# Antibody mutations at a helical face of albicidin resistance protein

One arginine stands out at this site on the bacterial albicidin resistance protein: the starting antibody Fv meets it through a salt bridge, a backbone hydrogen bond and aromatic packing. All structures here are computed, and each effect on binding is a prediction drawn from the modelled interface, not a measurement.

Target sequence: MFEKYYTPEQRAQLAKRAEALGEERIREVEAEWPRLMEAVRAEMEKGTDPSAPRVQALARRWEALVEEFTGSDPGIEASLRRMYEQETTVHGINTASVRAMGEYIERALVADREEK

Starting antibody: VH: EVQLQESGPSLVKPSQTLSLTCSVTGDSVDNDLWSWIRKFPGNKLEYMGYIIFGDFTAYHPSLKSRISITRDTSKNQYYLQLNSVTTEDTATYYCASELYGVWGAGTTVTVSS VL: DIVLTQSPATLSVTPGDSVSLSCRASQSASKHLHWYQQKSHESPRLLIKYRNRRVSGIPSRFSGSGSGTDFTLSINSVETEDFGMYFCQQDLRPPFTFGGGTKLEIK

Structure prediction before any mutation:
Amino acid sequence: MFEKYYTPEQRAQLAKRAEALGEERIREVEAEWPRLMEAVRAEMEKGTDPSAPRVQALARRWEALVEEFTGSDPGIEASLRRMYEQETTVHGINTASVRAMGEYIERALVADREEK
Amino acid sequence: EVQLQESGPSLVKPSQTLSLTCSVTGDSVDNDLWSWIRKFPGNKLEYMGYIIFGDFTAYHPSLKSRISITRDTSKNQYYLQLNSVTTEDTATYYCASELYGVWGAGTTVTVSS
Amino acid sequence: DIVLTQSPATLSVTPGDSVSLSCRASQSASKHLHWYQQKSHESPRLLIKYRNRRVSGIPSRFSGSGSGTDFTLSINSVETEDFGMYFCQQDLRPPFTFGGGTKLEIK
């Protein structure tokens, strides 16, 4: 799956970043994501406004975790987006569900940036 | 608005456990990323760790073997426990909200015989 | 760890002066750099979030700039109430870290 979406150079960058983070931090991130997704899904199902403080807190965590993975590299961000757009599941998770959560989070981040 | 207040002992003996409480008003302790931060003599700040989702924690690596952060939803409080303290743990301890950037007033803890 | 180095350590000014406080990161913090003010006997107060977004209620004389590894807090026309400590903080990568601070004091 990674080879299909990431260039050899991108995979090398990700491997280097993983080495710098260390095994313990990687396990923490892997444990945090399911909890974060569960929390985001719950707010979506309740119809919570993306500008609400609860959703804003979730959006901050989501953005930080993504940027820790991508290093804010636009190419890696594009490869990540393409993988979730083209696959039906990633790591056993429905990609349509992840994309819907991502759109909700983006609305929260936009609302935060527009707040004076 | 969100307000935080630390409480606990001002003096702890070496090798004992430091236990602090943060009381939160204005939002649920389950709704944010809640932090413990300390300021040493000399104005150095150290981010000790956080709790999010009610039970997910992450800690500063140097503290990981002796720190615990927990919460009690019914009291709307979260807690710091730091085991085996030494005089180097003497500091002002703050609880803080990440979303709001709001800190408690701080509580000074001295570790001394 | 992302080490944040603040300079100068102390900045002595007269009210009305304009100043800039520097924060340099040992590796990129992207936009995840925040500025706090701490006056004597008070808790820290968030001034600027995400390098350049002023928090509601913070006077417009405060502004932030920079990205990546170099960040600046600017105070245009310092007022007597502005004297105190200023800290930068990153929350991109644990452990989250603070700079050593800049003391803004009256000349």

Heavy and light chain residues carry the prefixes H: and L:, and target residues carry none. Numbering is sequential along each chain. Each step mutates the parent sequence, the best design so far, and only improvements are carried forward.

## Step 1: Y to L at position H:50, F to Y at H:56, R to K at L:53, P to L at L:94

H:Y50 grazes E32 and R61, H:F56 rests on A31 and E32, L:R53 forms a salt bridge with D112, and L:P94 lies against R25. The variant's predicted grip on the target loosens sharply. No reliable pose emerges, so contacts cannot explain the loss.

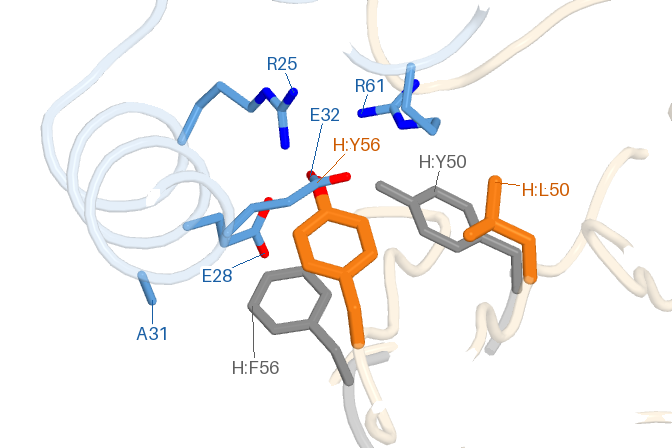
F to Y at H:56 and Y to L at H:50, overlaid on the parent pose, with old side chains gray, new ones orange and target residues, including A31, E32 and R61, blue. The close-ups each come from a single predicted structure, whose polar contacts are dashed; the description keeps to bonds found in a majority of the models.

## Step 2: P to K at position L:94

This CDR-L3 proline sits against R25. Of the parent sequence and the variant, the better predicted binder is the parent. Lysine gains a salt bridge to E32 but comes close to R25 and R61, whose repulsion may outweigh it.

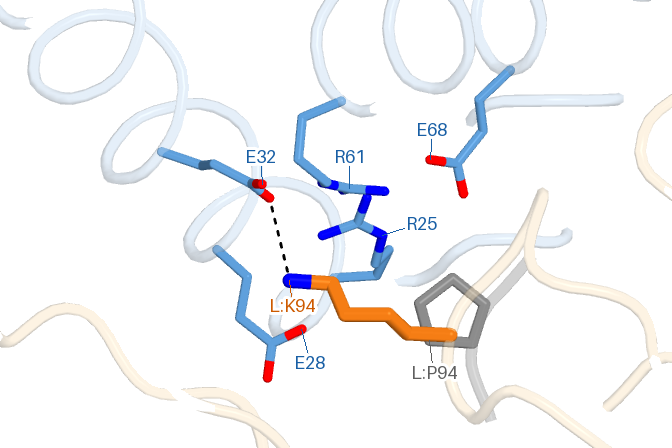
P to K at L:94, with R25, E32 and R61.

## Step 3: L to E at position H:99

H:L99, in CDR-H3, lies across P53, Q56 and A57. The mutation is predicted to leave binding about as it is, so the parent sequence stays. Glutamate keeps Q56 and pairs with R60, but sits near the negative D112, while H:E98 loses its backbone hydrogen bond to R60. Gains and losses plausibly cancel.

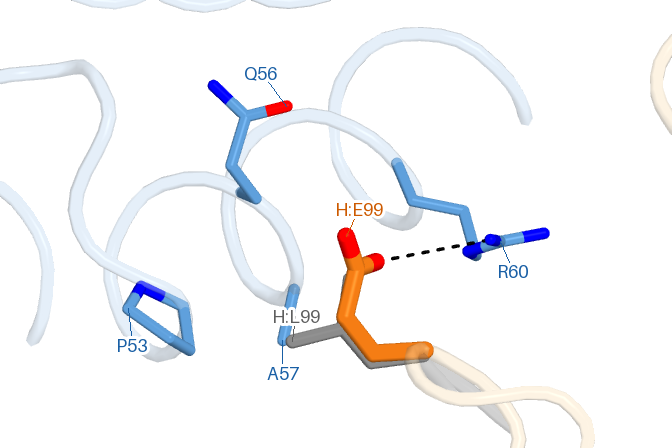
L to E at H:99, with P53, Q56, A57 and R60.

## Step 4: D to A at position H:30, D to N at H:32, F to L at H:53, P to M at L:94

H:D30 has a backbone hydrogen bond to R54, H:D32 brushes A57, and L:P94 meets R25. H:F53 nestles among R35, L36, A39 and L58. The variant's modelled grip loosens.

H:L53 lies against E43 and R54 instead, and H:D55 loses its salt bridge to R35. H:A30 and H:N32 only skim the target, and L:M94 has no lasting contact. Vacating the largely nonpolar patch may matter, though no mutation is isolated.

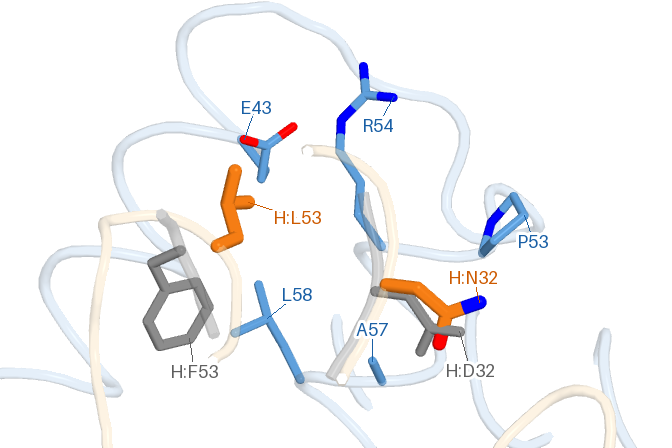
F to L at H:53 and D to N at H:32 near E43, R54 and L58, with the parent overlaid on the new pose.

## Step 5: D to E at position H:55

H:D55, in CDR-H2, forms a salt bridge with R35. Between parent sequence and variant, the prediction favors the parent. Glutamate keeps the bridge and H:F56 gains contact with R35, so the contacts do not explain the loss. The longer side chain may cost more to hold in place.

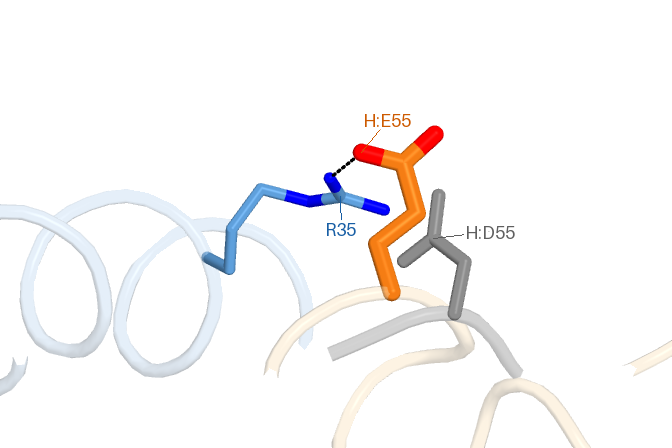
D to E at H:55, with R35.

## Step 6: R to T at position L:53

This CDR-L2 arginine pairs with D112. The mutation's computed effect is to weaken binding. Threonine, short and neutral, makes no stable contact, which suggests that the salt bridge contributes.

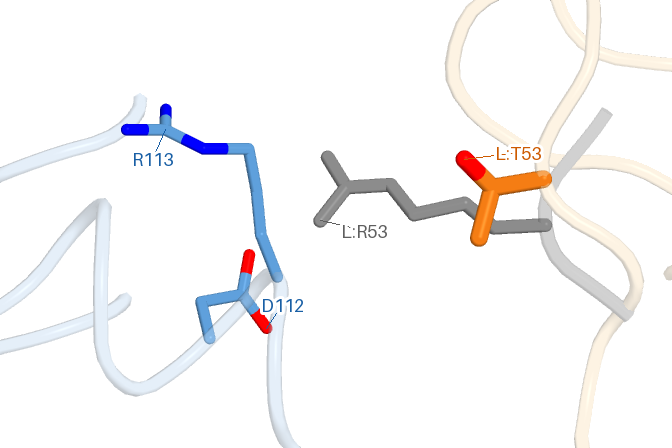
R to T at L:53, with D112 and R113.

## Step 7: Y to L at position L:50

L:Y50, also in CDR-L2, only grazes R60. The variant's predicted grip tightens, and it becomes the parent sequence. Leucine lightly touches R60 and D112, and H:L33 loses its packing against R61. These contacts offer no clear explanation, though a smaller side chain might fit more easily here.

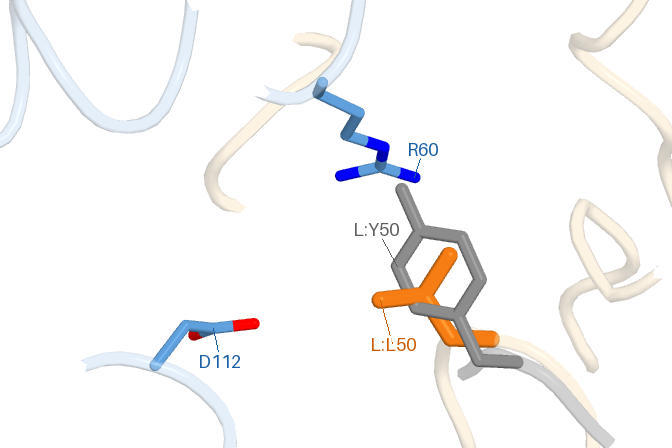
Y to L at L:50, with R60 and D112.

## Step 8: P to Q at position L:94

L:P94 still rests on R25. Of the two designs, the parent sequence is expected to bind better. Glutamine also meets R25, but neighboring L:R93 loses the salt bridge to E68 that it has in this parent. Since neutral glutamine and charged lysine both fall short, proline may help by shaping the loop.

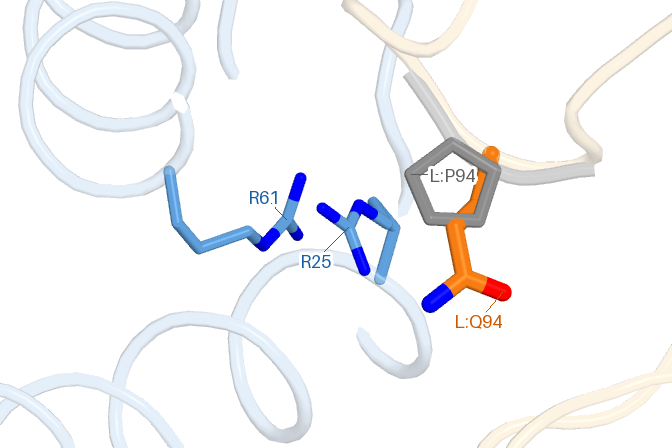
P to Q at L:94, with R25 and R61.

## Step 9: F to I at position H:53, E to Q at H:98, L to W at H:99, H to N at L:32

H:F53 covers R35, L36, A39 and L58, H:E98 has a backbone hydrogen bond to R60, and H:L99 spans P53, Q56 and A57. L:H32 lies on E63 and A64 and hydrogen-bonds to E67. Together, the mutations greatly weaken predicted binding.

H:I53 retains only A39, while H:Q98 and L:N32 make glancing contacts. H:W99 reaches Q56, R60 and D112. Thinner contact on both chains is a likely cause, but the blame cannot be divided.

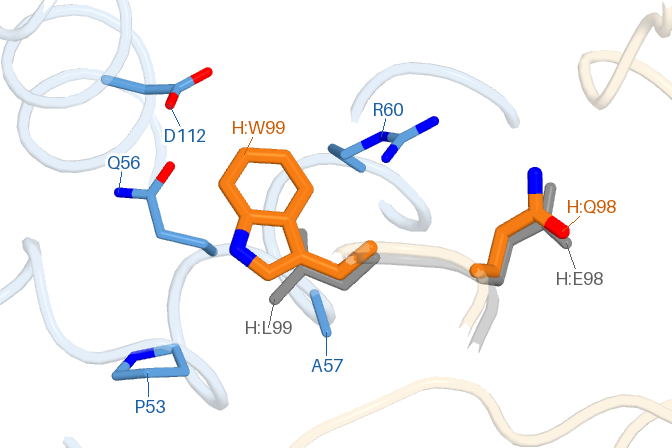
L to W at H:99 and E to Q at H:98, with Q56, R60 and D112.

## Step 10: H to Y at position L:34

L:H34, in CDR-L1, just reaches R60. The variant's computed grip loosens. Tyrosine both packs against R60 and hydrogen-bonds to it, so the contacts do not account for the result. The larger ring may be awkward to accommodate.

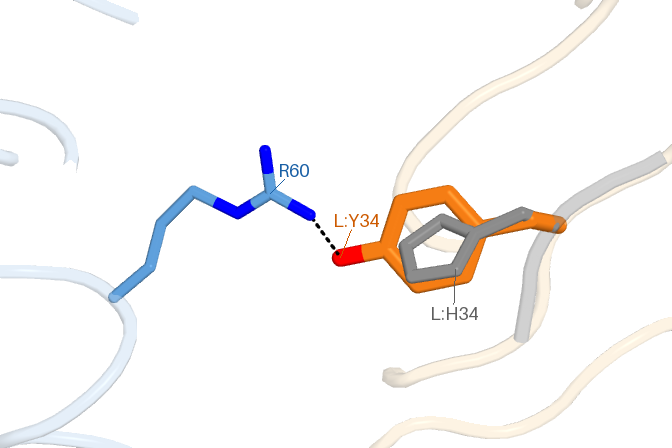
H to Y at L:34, with R60.

## Step 11: D to N at position H:30, F to V at H:56, Y to G at H:100, R to Y at L:93

H:D30 has its backbone bond to R54, H:F56 covers A31 and E32, and H:Y100 rests on P53. L:R93 lies along L21 and pairs with E68. The better predicted binder, by far, is the parent sequence.

H:N30 and H:G100 have no lasting contact, H:V56 keeps only A31, and L:Y93 touches E68 without a charge to pair. These combined losses probably outweigh new hydrogen bonds from H:Y50 to E32 and R61.

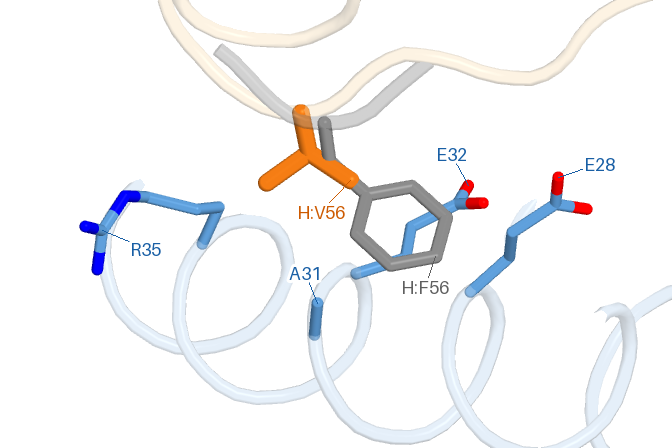
F to V at H:56 near A31 and E32, with the parent overlaid on the new pose.

## Step 12: D to Y at position H:55, S to Y at L:30, H to W at L:32, R to D at L:53

H:D55 pairs with R35, and L:R53 with D112. L:S30 hydrogen-bonds to E67 and S72, and L:H32 contacts E63, A64 and E67. The modelled effect of these mutations is to weaken binding severely.

The new rings all find packing, and L:D53 pairs with K116. However, both original salt bridges vanish, as does the one from L:K49 to D112. Added bulk apparently cannot replace these charge pairs.

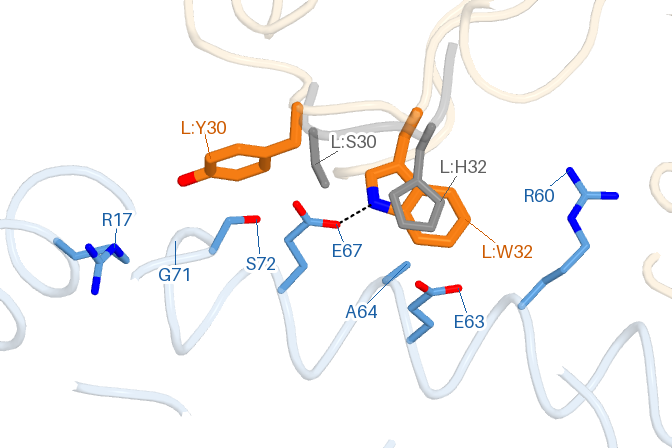
H to W at L:32 and S to Y at L:30, with R60, E63, A64, E67 and G71.

## Step 13: D to L at position H:55

The carboxylate of H:D55 pairs with R35. The variant's predicted grip loosens greatly. Leucine touches R35 but cannot complement its charge. Other contacts also slip: H:F53 from A39, H:K64 from E28 and H:L99 from P53. With glutamate's milder loss, this suggests that charge and length both matter.

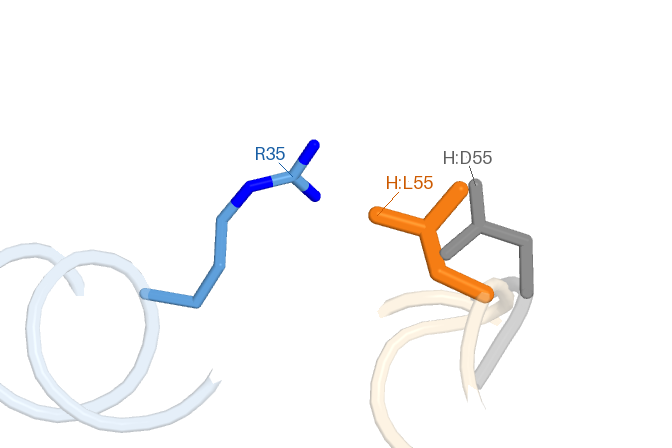
D to L at H:55 beside R35, with the parent overlaid on the new pose.

## Step 14: F to Y at position L:96

L:F96, in CDR-L3, brushes R61. Of parent sequence and variant, the parent is computed to bind far better. Both L:Y96 and H:Y50 now hydrogen-bond to R61, but L:L92 leaves A64 and L:R93 leaves E68. Accommodating the hydroxyl may draw the loop away from more useful contacts.

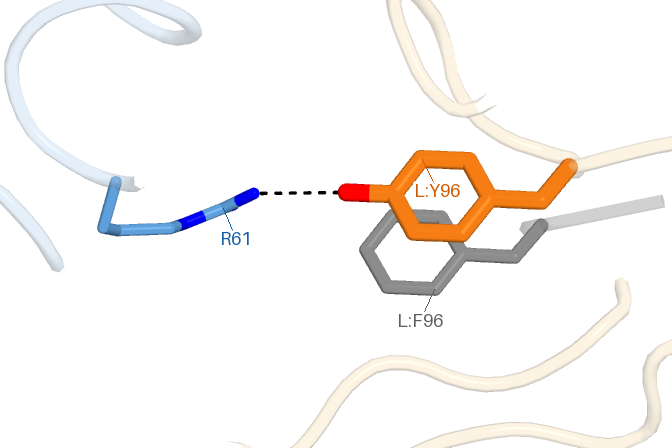
F to Y at L:96, with R61.

## Step 15: D to Y at position H:27, D to G at H:55, Y to L at H:100, R to E at L:53

H:D27 grazes P53 and H:Y100 packs against it, while H:D55 and L:R53 pair with R35 and D112 respectively. The mutations are expected to weaken binding.

H:Y27 settles on P53, but H:G55 and H:L100 lose touch with the target. L:E53 pairs with K116 while sitting near the like-charged D112. The broken salt bridges are plausible causes, consistent with steps 6 and 13.

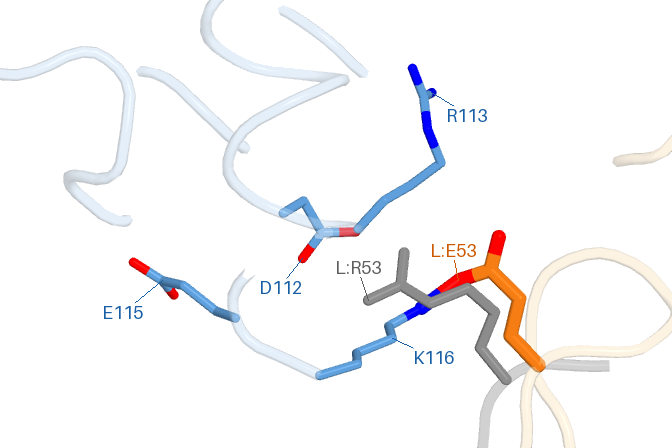
R to E at L:53, with D112 and K116.

## Step 16: R to N at position L:93

L:R93 packs against L21 and E68 and forms a salt bridge with the latter. The variant's modelled grip loosens sharply. Asparagine makes only a hydrogen bond to E68, and H:L99 leaves P53 and Q56, although H:D27 and H:D32 gain salt bridges to R54. Arginine's reach and charge probably both count.

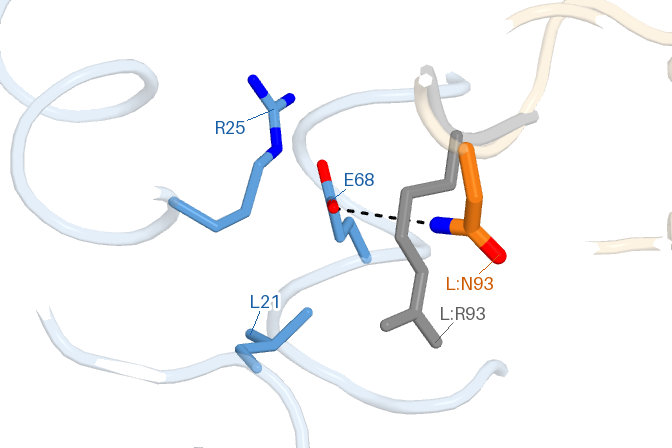
R to N at L:93, with L21, R25 and E68.

## Step 17: F to Y at position H:53

H:F53, in CDR-H2, sits among R35, L36, A39 and L58. Of the two designs, the better predicted binder is the variant, which becomes the parent sequence.

Tyrosine keeps R35, L36 and L58, trades A39 for E32, and hydrogen-bonds to that glutamate. The starting design's backbone bond to R35 returns, as does H:L33 packing against R61. The hydroxyl likely helps by finding a polar partner while the ring stays on its patch.

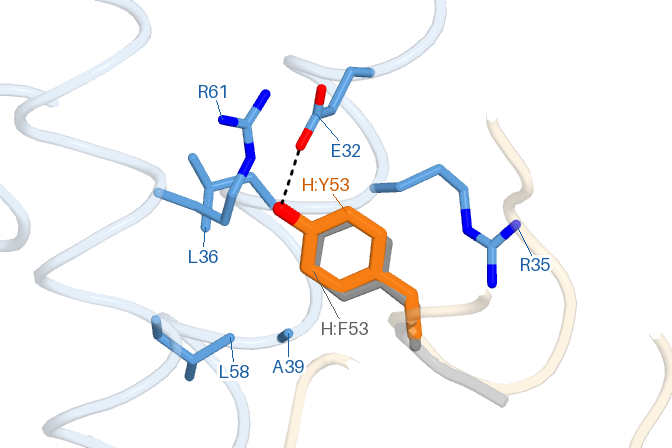
F to Y at H:53, with E32, R35, L36, A39 and L58.

## Step 18: Y to H at position H:50, S to V at L:30, V to A at L:55, D to T at L:91

H:Y50 skims E32 and R61, L:S30 hydrogen-bonds to E67, L:V55 has no stable target contact, and L:D91 pairs with R60. The mutations' predicted effect is to strengthen binding, and all are kept.

L:V30 packs against E67 and G71, while L:K31 gains a salt bridge to E67 and no longer sits near R113. L:T91 gives up R60 and grazes R61 and A64. H:H50 and L:A55 make no lasting contact. A better-seated CDR-L1 may explain the gain, but no single mutation can be credited.

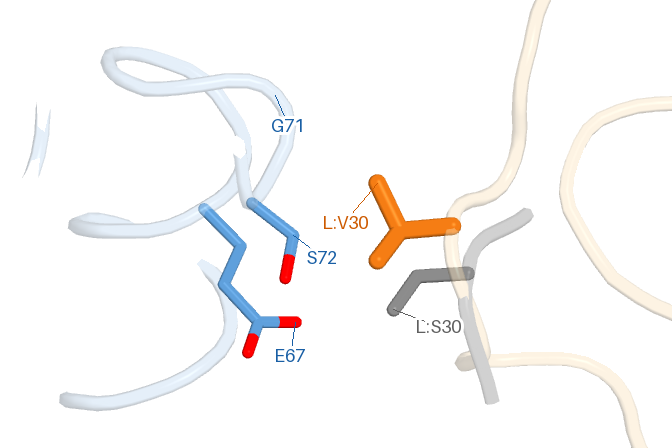
S to V at L:30, with E67, G71 and S72.

## The final design

The best design combines the mutations of steps 7, 17 and 18, and is predicted to bind far better than the starting antibody.

Final antibody: VH: EVQLQESGPSLVKPSQTLSLTCSVTGDSVDNDLWSWIRKFPGNKLEYMGHIIYGDFTAYHPSLKSRISITRDTSKNQYYLQLNSVTTEDTATYYCASELYGVWGAGTTVTVSS VL: DIVLTQSPATLSVTPGDSVSLSCRASQSAVKHLHWYQQKSHESPRLLIKLRNRRASGIPSRFSGSGSGTDFTLSINSVETEDFGMYFCQQTLRPPFTFGGGTKLEIK

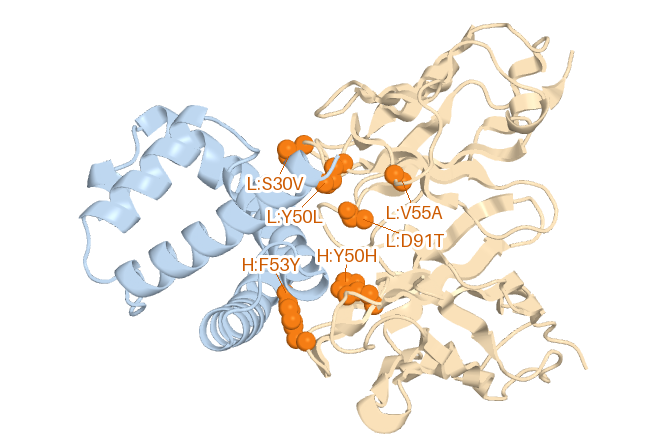
The final complex, with the target pale blue, the antibody pale orange and side chains that differ from the start as orange spheres.

## What this target wants from a binder

The predictions favor an aromatic ring at H:53, preferably tyrosine, which covers R35, L36 and L58 while bonding to E32. They also favor charges matched to the local surface: a short acid at H:55 for R35, and arginines at L:53 and L:93 for D112 and E68.

Proline is preferred at L:94, and leucine over tyrosine at L:50. H:F56, H:L99, H:Y100 and L:H32 supply further packing, though H:99 tolerates glutamate. H:H50, L:V30, L:A55 and L:T91 are supported only as a set.

The predictions argue against neutralizing those matched charges, lengthening H:D55, or placing lysine beside R25 and R61. They also disfavor tyrosine at L:34 and L:96, where a new hydrogen bond to R60 or R61 comes with weaker computed binding.